User: The target is a UpxY family transcription antiterminator from Dysgonomonas.

Target sequence: MRIPYNREMLFKNHLDTIDIENFIPMHYKYVEKKGQKIKVLVPVVNNLVFVKTSRAVLNKVKTEVELRFPVRYMMDRVRNEPMVVPENQMNNFLSVAKTYDDQLIYLDSSEVLLRRGDKVRITQGPLAGVVGEFLRIRGDRRVVVSVDGLMSVATAYISPYQLERLEEPRMYEQTILCETEV

Starting minibinder: SSLLAAAGGKNNPNRSPWPASPDELERARRIIRRIKRLLKAASKSDKALRRMYREGIRLWKQFIADDQ

Co-folded model of the target and the binder:
């Protein structure tokens, strides 16, 4: 197996050395080597590392490594600012992604743009407590957990009996919520 | 400050990438020139340092090429 030399692995190695918490989403992929197909664990998104630190610390780290390799912030295109992942989104995403389950399906924003599922919480198993959307992905019902504006991860098949719905279906009387005379 | 920040190099092909700005590209070129000067000045016997500088040049050149 060959580990890619990409900048994300160099950066991760440096961050690990200075004890800054970080994560690279990985998935299994078949690659051909000398006519044989082998299964390897590779980054889902090239050159992407999630880093748990302050911007001030990360700016210092960028300067520390700039003679060795480039590091850039992933930008929030709407706000034109460095992307910051809300902690609740990141915790949900990590709970699923860190399992490295080979049945996980990673989706970019274009793959789920027009789809909505019921908001649910997983109630059983190692993913109990994870909140996401219940959708059919590639033939199986799954819970999808998103980092807004970047990517999502879908669990393996999950039975509806292992879930609880979190928000009521629309039941608000429109007259209560809609003041039409204002 | 415990917020997570995503950091890394270039995006993969399936994303709406944040392209390098003209300022970022010019900074990359300046960093390459600086590393080249450091490599030229480095002791020939310090093979690890020289290897680090050559790899740095390669990776910064790849950064520029990936934008084009």
């Amino acid at each position: 197996m060959r580990i890619p030399y990409n900048r994300e692995m160099l950066f991760k190695n440096h961050l690990d050395t200075i004890d800054i918490e970080n994560f690279i989403p990985m998935h299994y992929k078949y690659v051909e080597k000398k006519g044989q197909k082998i299964k390897v664990l590779v980054p889902v998104v090239n050159n992407l590392v999630f880093v748990k630190t302050s911007r001030a610390v990360l700016n210092k780290v960028k300067t520390e490594v700039e003679l060795r390799f480039p590091v850039r912030y992933m930008m929030d295109r709407v706000r034109n600012e460095p992307m910051v992942v809300p902690e609740n989104q990141m915790n949900n995403f990590l709970s699923v992604a860190k399992t490295y389950d080979d049945q996980l399906i990673y989706l970019d924003s274009s793959e789920v743009l027009l789809r909505r599922g019921d908001k649910v919480r997983i109630t059983q198993g190692p993913l109990a407590g994870v909140v996401g959307e219940f959708l059919r992905i590639r033939g199986d019902r799954r819970v999808v957990v998103s980092v807004d504006g970047l990517m999502s991860v879908a669990t393996a098949y999950i039975s509806p009996y292992q879930l609880e719905r979190l928000e009521e279906p629309r039941m608000y009387e429109q007259t209560i919520l809609c003041e039409t005379e204002v | 400050s415990s917020l997570l920040a995503a950091a890394g190099g270039k995006n993969n092909p399936n994303r709406s990438p944040w392209p390098a700005s003209p300022d970022e590209l010019e900074r990359a070129r300046r960093i390459i020139r600086r590393i080249k000067r450091l490599l030229k000045a480095a002791s020939k016997s310090d093979k690890a340092l020289r290897r680090m500088y050559r790899e740095g040049i390669r990776l910064w050149k790849q950064f520029i090429a990936d934008d084009q």

All structures and binding outcomes here are computed predictions, not measurements.

In the first trial, what does N11->S + I35->M do to the starting binder?

Model: The modelled interface deteriorates sharply, leaving no reliable pose. Binder loop residue N11 had grazed target N46, while I35 in helix 1 rested against target L67. This trial cannot separate the changes, and the starting design stays as the template.

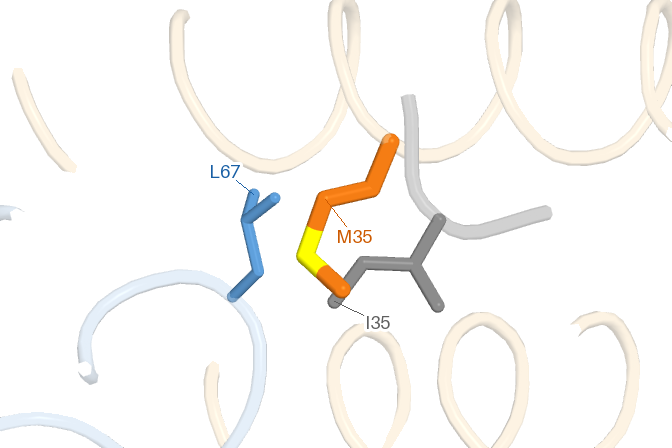
I35->M beside target L67, with the old side chain gray, the new one orange and target residues blue. These views use one predicted model apiece and draw its polar contacts as dashes; the discussion ignores those that don't recur across predictions.

User: What about G56->V in helix 2?

Model: It is predicted to bind far worse. Binder G56 just reaches target L67 and R68, and with valine the binder cannot be placed confidently. There may be no room for a branched side chain.

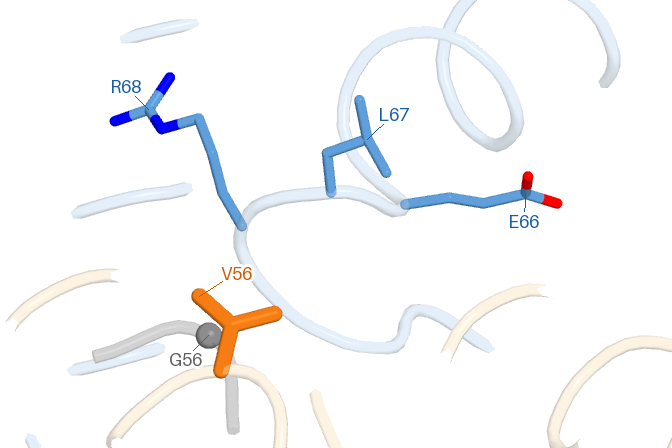
G56->V with target E66, L67 and R68.

User: And L4->E + A6->E in the binder's strand?

Model: The pair underperforms in silico. L4 brushed target V51, M83 and V84, and A6 brushed target L48, V49 and M74. The pose shifts and neither glutamate finds a lasting partner, plausibly because charge suits these hydrophobic surfaces poorly.

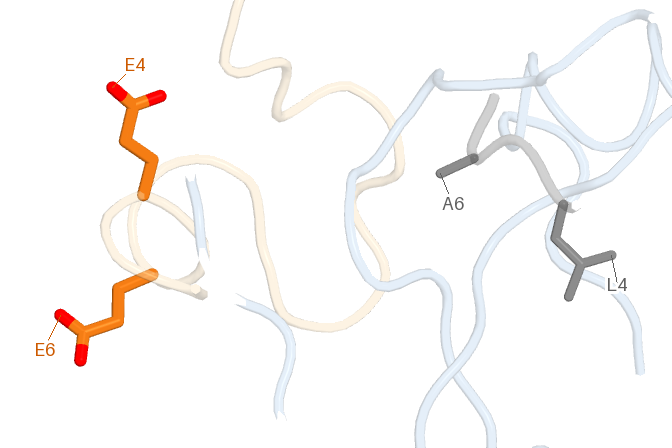
L4->E + A6->E, with the old binder overlaid on the new pose.

User: How does L4->S + S45->K fare?

Model: Predicted binding is worse. Serine gives up leucine's light hydrophobic contacts, and the binder moves. Its loop position 45 makes no consistent contact either way, so suspicion falls on position 4, without proof.

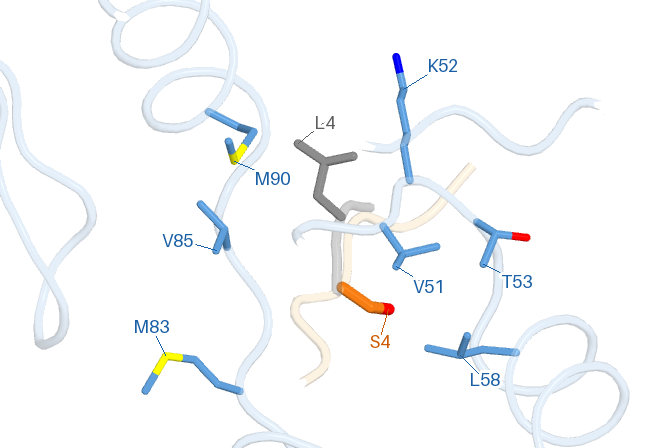
L4->S among target residues including V51, L58 and M83.

User: What happens with M52->H in helix 2?

Model: It underperforms badly in silico. Both side chains lie against target R68, so the contacts do not explain the drop.

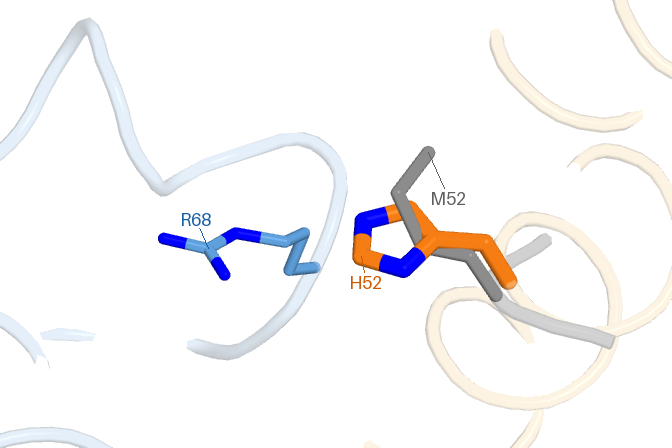
M52->H beside target R68.

User: And S1->G + M52->K?

Model: The modelled interface deteriorates greatly. The binder's tip trades a faint contact with target T53 for others with V84 and V85. Binder W18 gains contact with target R72, but K52 loses target R68, perhaps through repulsion between positive charges.

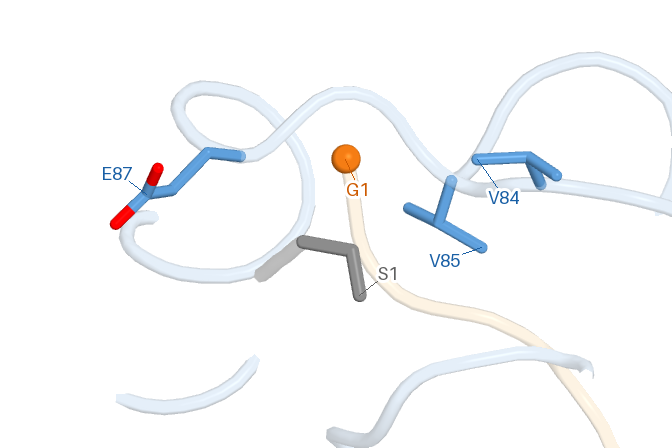
S1->G near target V84, V85 and E87, with the old binder overlaid on the new pose.

User: What does L4->E + G8->E do?

Model: This variant is predicted to bind worse. Binder strand residue G8 had skimmed target N47, V71 and R72. The pose shifts and neither glutamate stays in touch with the target, again suggesting that acids suit this strand poorly.

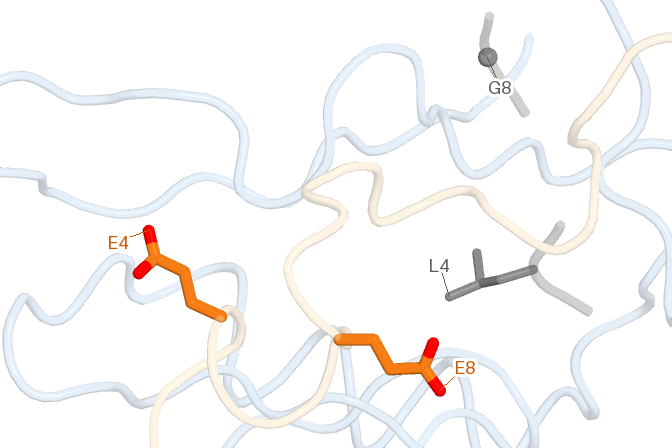
L4->E + G8->E, with the old binder overlaid on the new pose.

User: What about N11->S alone?

Model: Predicted binding is essentially unchanged, so the template stays. The slight contact with target N46 fades, while binder L4 gains target V85. This points to I35->M as the likely problem in the first trial.

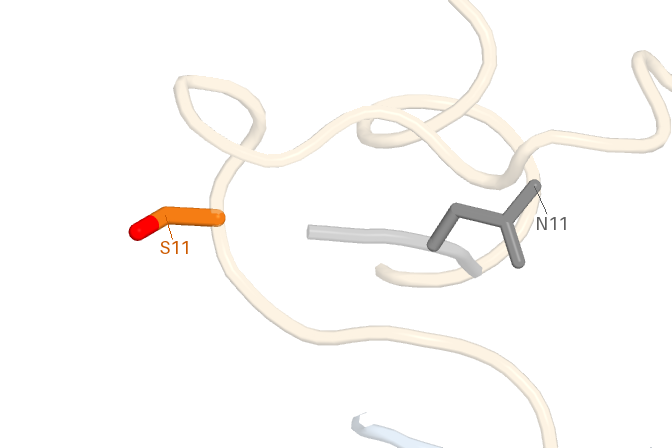
N11->S, with the old binder overlaid on the new pose.

User: And A5->N + D66->E?

Model: The modelled interface deteriorates. Binder strand position 5 still grazes target V51, L58 and M83, but no longer V49 or F50. In helix 2, glutamate keeps D66's charge yet loses its salt bridge to target R7. The pose shifts, and binder P19 loses its backbone hydrogen bond to target R72. Either change could be responsible.

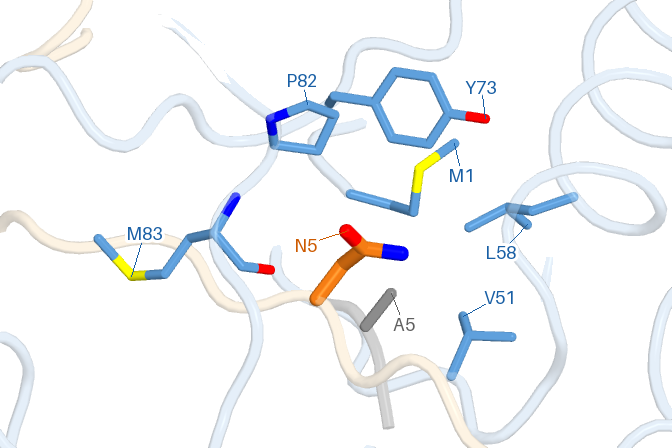
A5->N among target residues including V51, L58 and M83.

User: How does L3->W in the strand fare?

Model: It outperforms the template in silico and replaces it. Leucine only skimmed target V51, K52, T53 and V84. Tryptophan nestles against target E21, N22, F50, V51, K52, M90 and L94, with a backbone hydrogen bond to V85. Binder S1 and S2 now engage target T53, and binder A5 meets target F50. The large ring probably anchors the strand by filling a partly hydrophobic pocket.

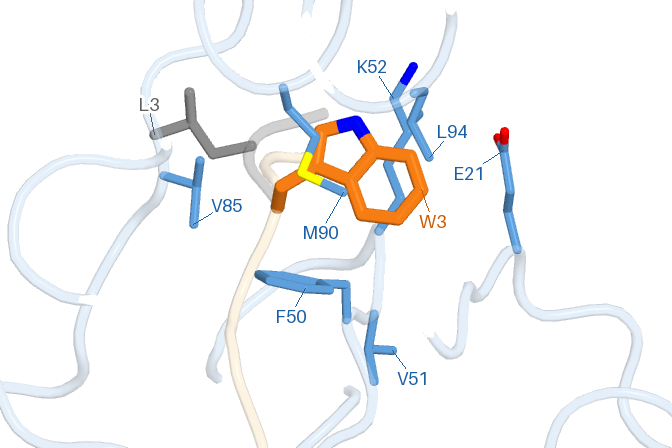
L3->W among target residues including F50, K52, M90 and L94.

User: What about S1->T + E24->L?

Model: Binding is predicted to worsen. Threonine adds target K52 to the T53 contact, but leucine in helix 1 cannot keep E24's salt bridge to target R72. Binder W18 and P19 also lose contacts with that arginine, making the missing acid the likelier cause.

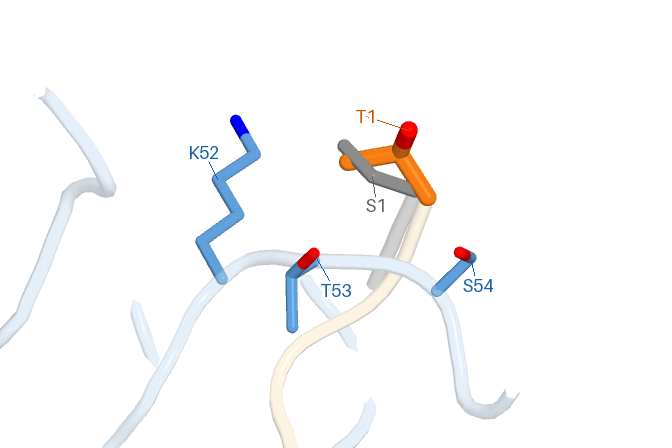
S1->T with target K52, T53 and S54.

User: And E24->L + D66->Y?

Model: This pair underperforms severely in silico. The salt bridges to target R72 and R7 both vanish, and neither new side chain holds a contact. Binder W18 also loses packing against target R72, as does binder R34 against target L67. Removing both acids may compound the cost.

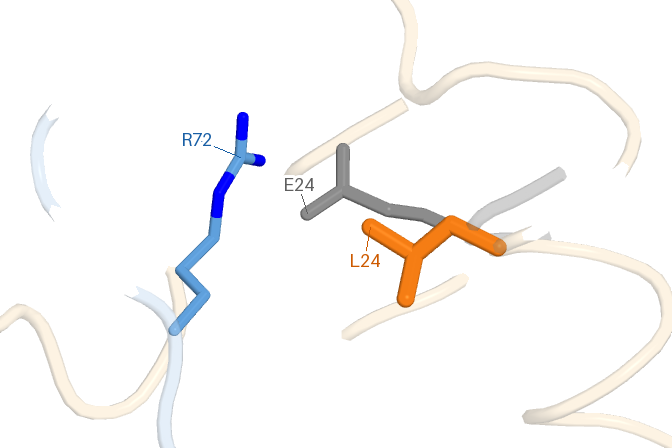
E24->L beside target R72.

User: What comes of A7->K + I35->K?

Model: It is predicted to bind much worse, with no dependable pose. Binder A7 had touched target N47 and paired its backbone with target R72, while binder I35 met target L67. Either lysine might be unwelcome, one near an arginine and the other at a hydrophobic contact.

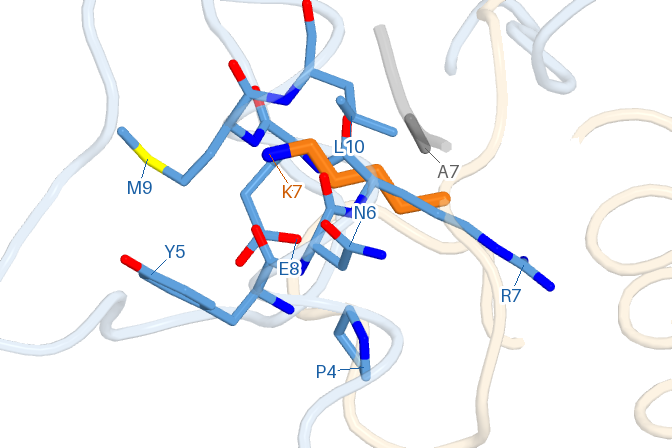
A7->K overlaid on the earlier design's pose, with target P4 through L10.

User: How about L4->Y + A7->L?

Model: The modelled interface improves, making this the template. Both positions keep their backbone hydrogen bonds, to target V51 and R72 respectively. Tyrosine retains target L58 and V84 and exchanges T53 for P82 and M83. Leucine reaches target L48 and M74 in place of N47, and binder A6 gains target F11 and Y73. Broader hydrophobic coverage probably helps, though neither change is tested alone.

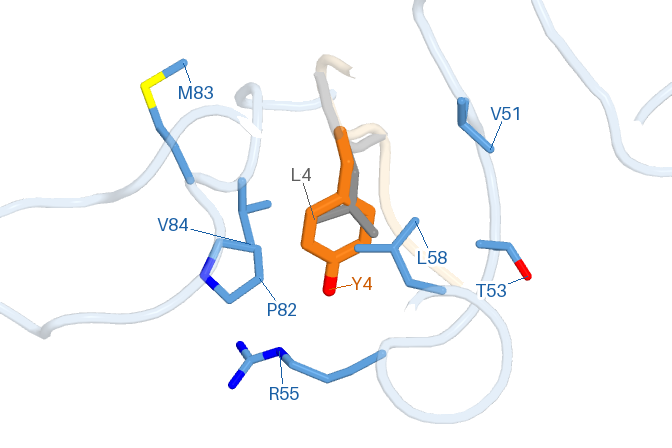
L4->Y among target residues including L58, P82, M83 and V84.

User: And L7->Q + L38->T?

Model: The variant underperforms in silico. Glutamine keeps target M74 and the backbone bond to R72 but loses L48. In helix 1, threonine only grazes target L67, where leucine sat snugly. Both polar replacements reduce hydrophobic contact, which may explain the decline.

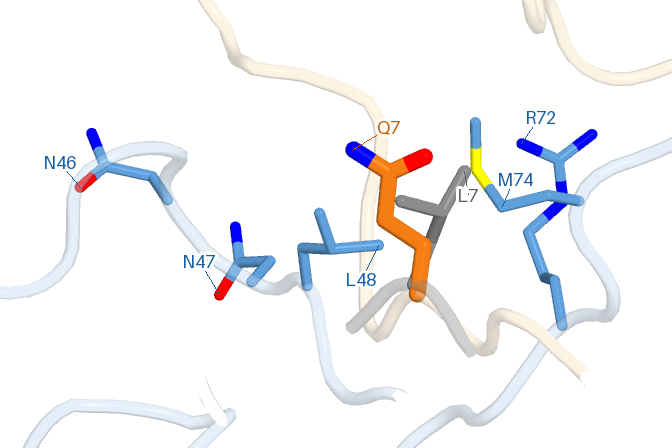
L7->Q with target residues including L48, R72 and M74.

User: What does W18->F + E24->D do?

Model: It is predicted to bind better and becomes the template. In the binder's loop, phenylalanine keeps target M74 and the backbone bond to R72, while leaving R77 for hydrophobic V45 and L150. Aspartate preserves the salt bridge with target R72 and also presses against it. Binder G9 gains a backbone hydrogen bond with target P70. The smaller side chains may let the loop settle closer, but their contributions cannot be separated.

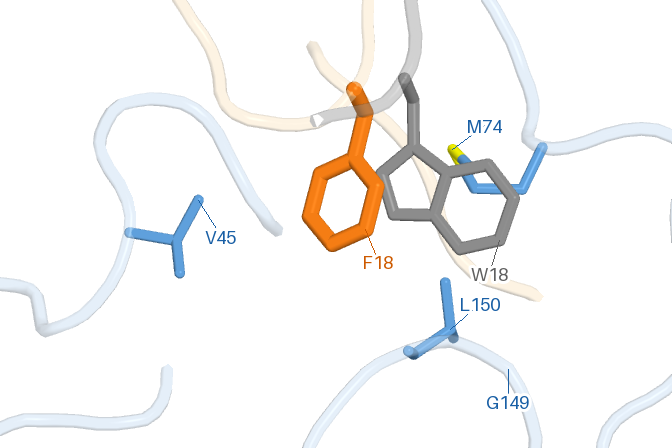
W18->F near target V45, M74, G149 and L150, with the old binder overlaid on the new pose.

User: And A6->L + G9->D?

Model: The modelled interface deteriorates steeply. Leucine adds target V51, L58 and V71 to alanine's contacts. Aspartate in the loop forms a salt bridge with target R7 and a backbone bond to N47, but loses glycine's bond to P70. Binder Y4 loses target M83, and binder R34 loses target L67. Crowding or backbone strain might outweigh the gains, though the contacts do not settle it.

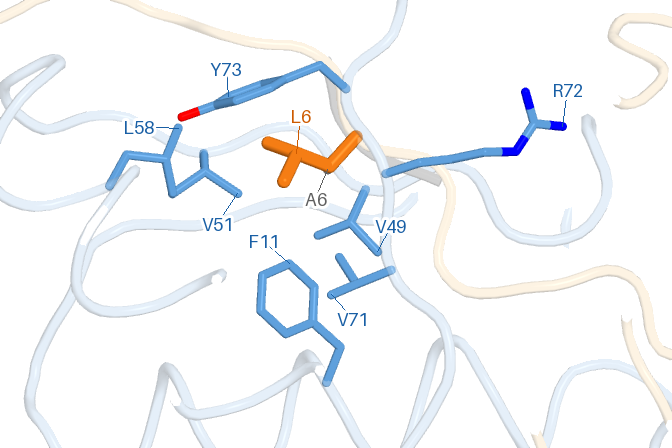
A6->L among target residues including F11, V51, L58 and Y73.

User: Which design is best overall?

Model: The template carrying L3->W + L4->Y + A7->L + W18->F + E24->D. It is predicted to bind far better than the start, with a confidently modelled interface.

Final sequence: SSWYAALGGKNNPNRSPFPASPDDLERARRIIRRIKRLLKAASKSDKALRRMYREGIRLWKQFIADDQ

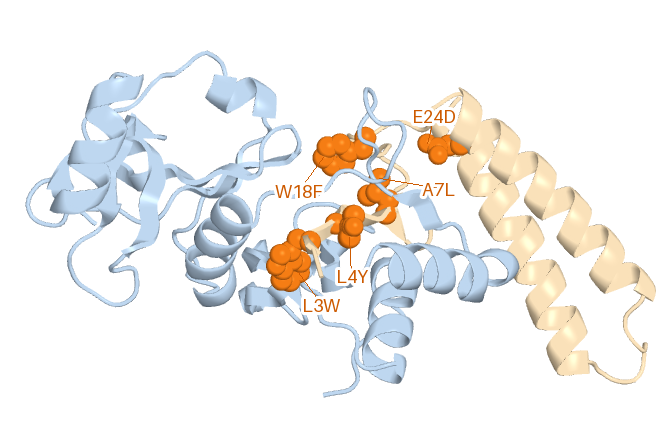
The final complex, target pale blue and binder pale orange, with side chains that differ from the start as orange spheres.

User: What does this target want from a binder?

Model: The predictions favor a strand held by backbone hydrogen bonds and hydrophobic side chains. Binder position 3 suits tryptophan against target F50, M90 and L94. Paired changes support tyrosine at 4 against target L58 and M83, leucine at 7 against target L48 and M74, and phenylalanine at loop position 18 against target V45 and L150.

In the binder's helices, they favor an acid at 24 for target R72, hydrophobic I35 and L38 for target L67, and methionine at 52 for target R68. Binder R27 and R34 form salt bridges with target E66, and binder L59, W60 and F63 cover the target's F69 and P70 patch, although no trial varies them.

The predictions argue against valine at 56 and histidine at 52. Less directly, they discourage charged or small polar residues at 4, lysine or glutamine at 7, replacing I35 or D66, and enlarging A6 and G9 together.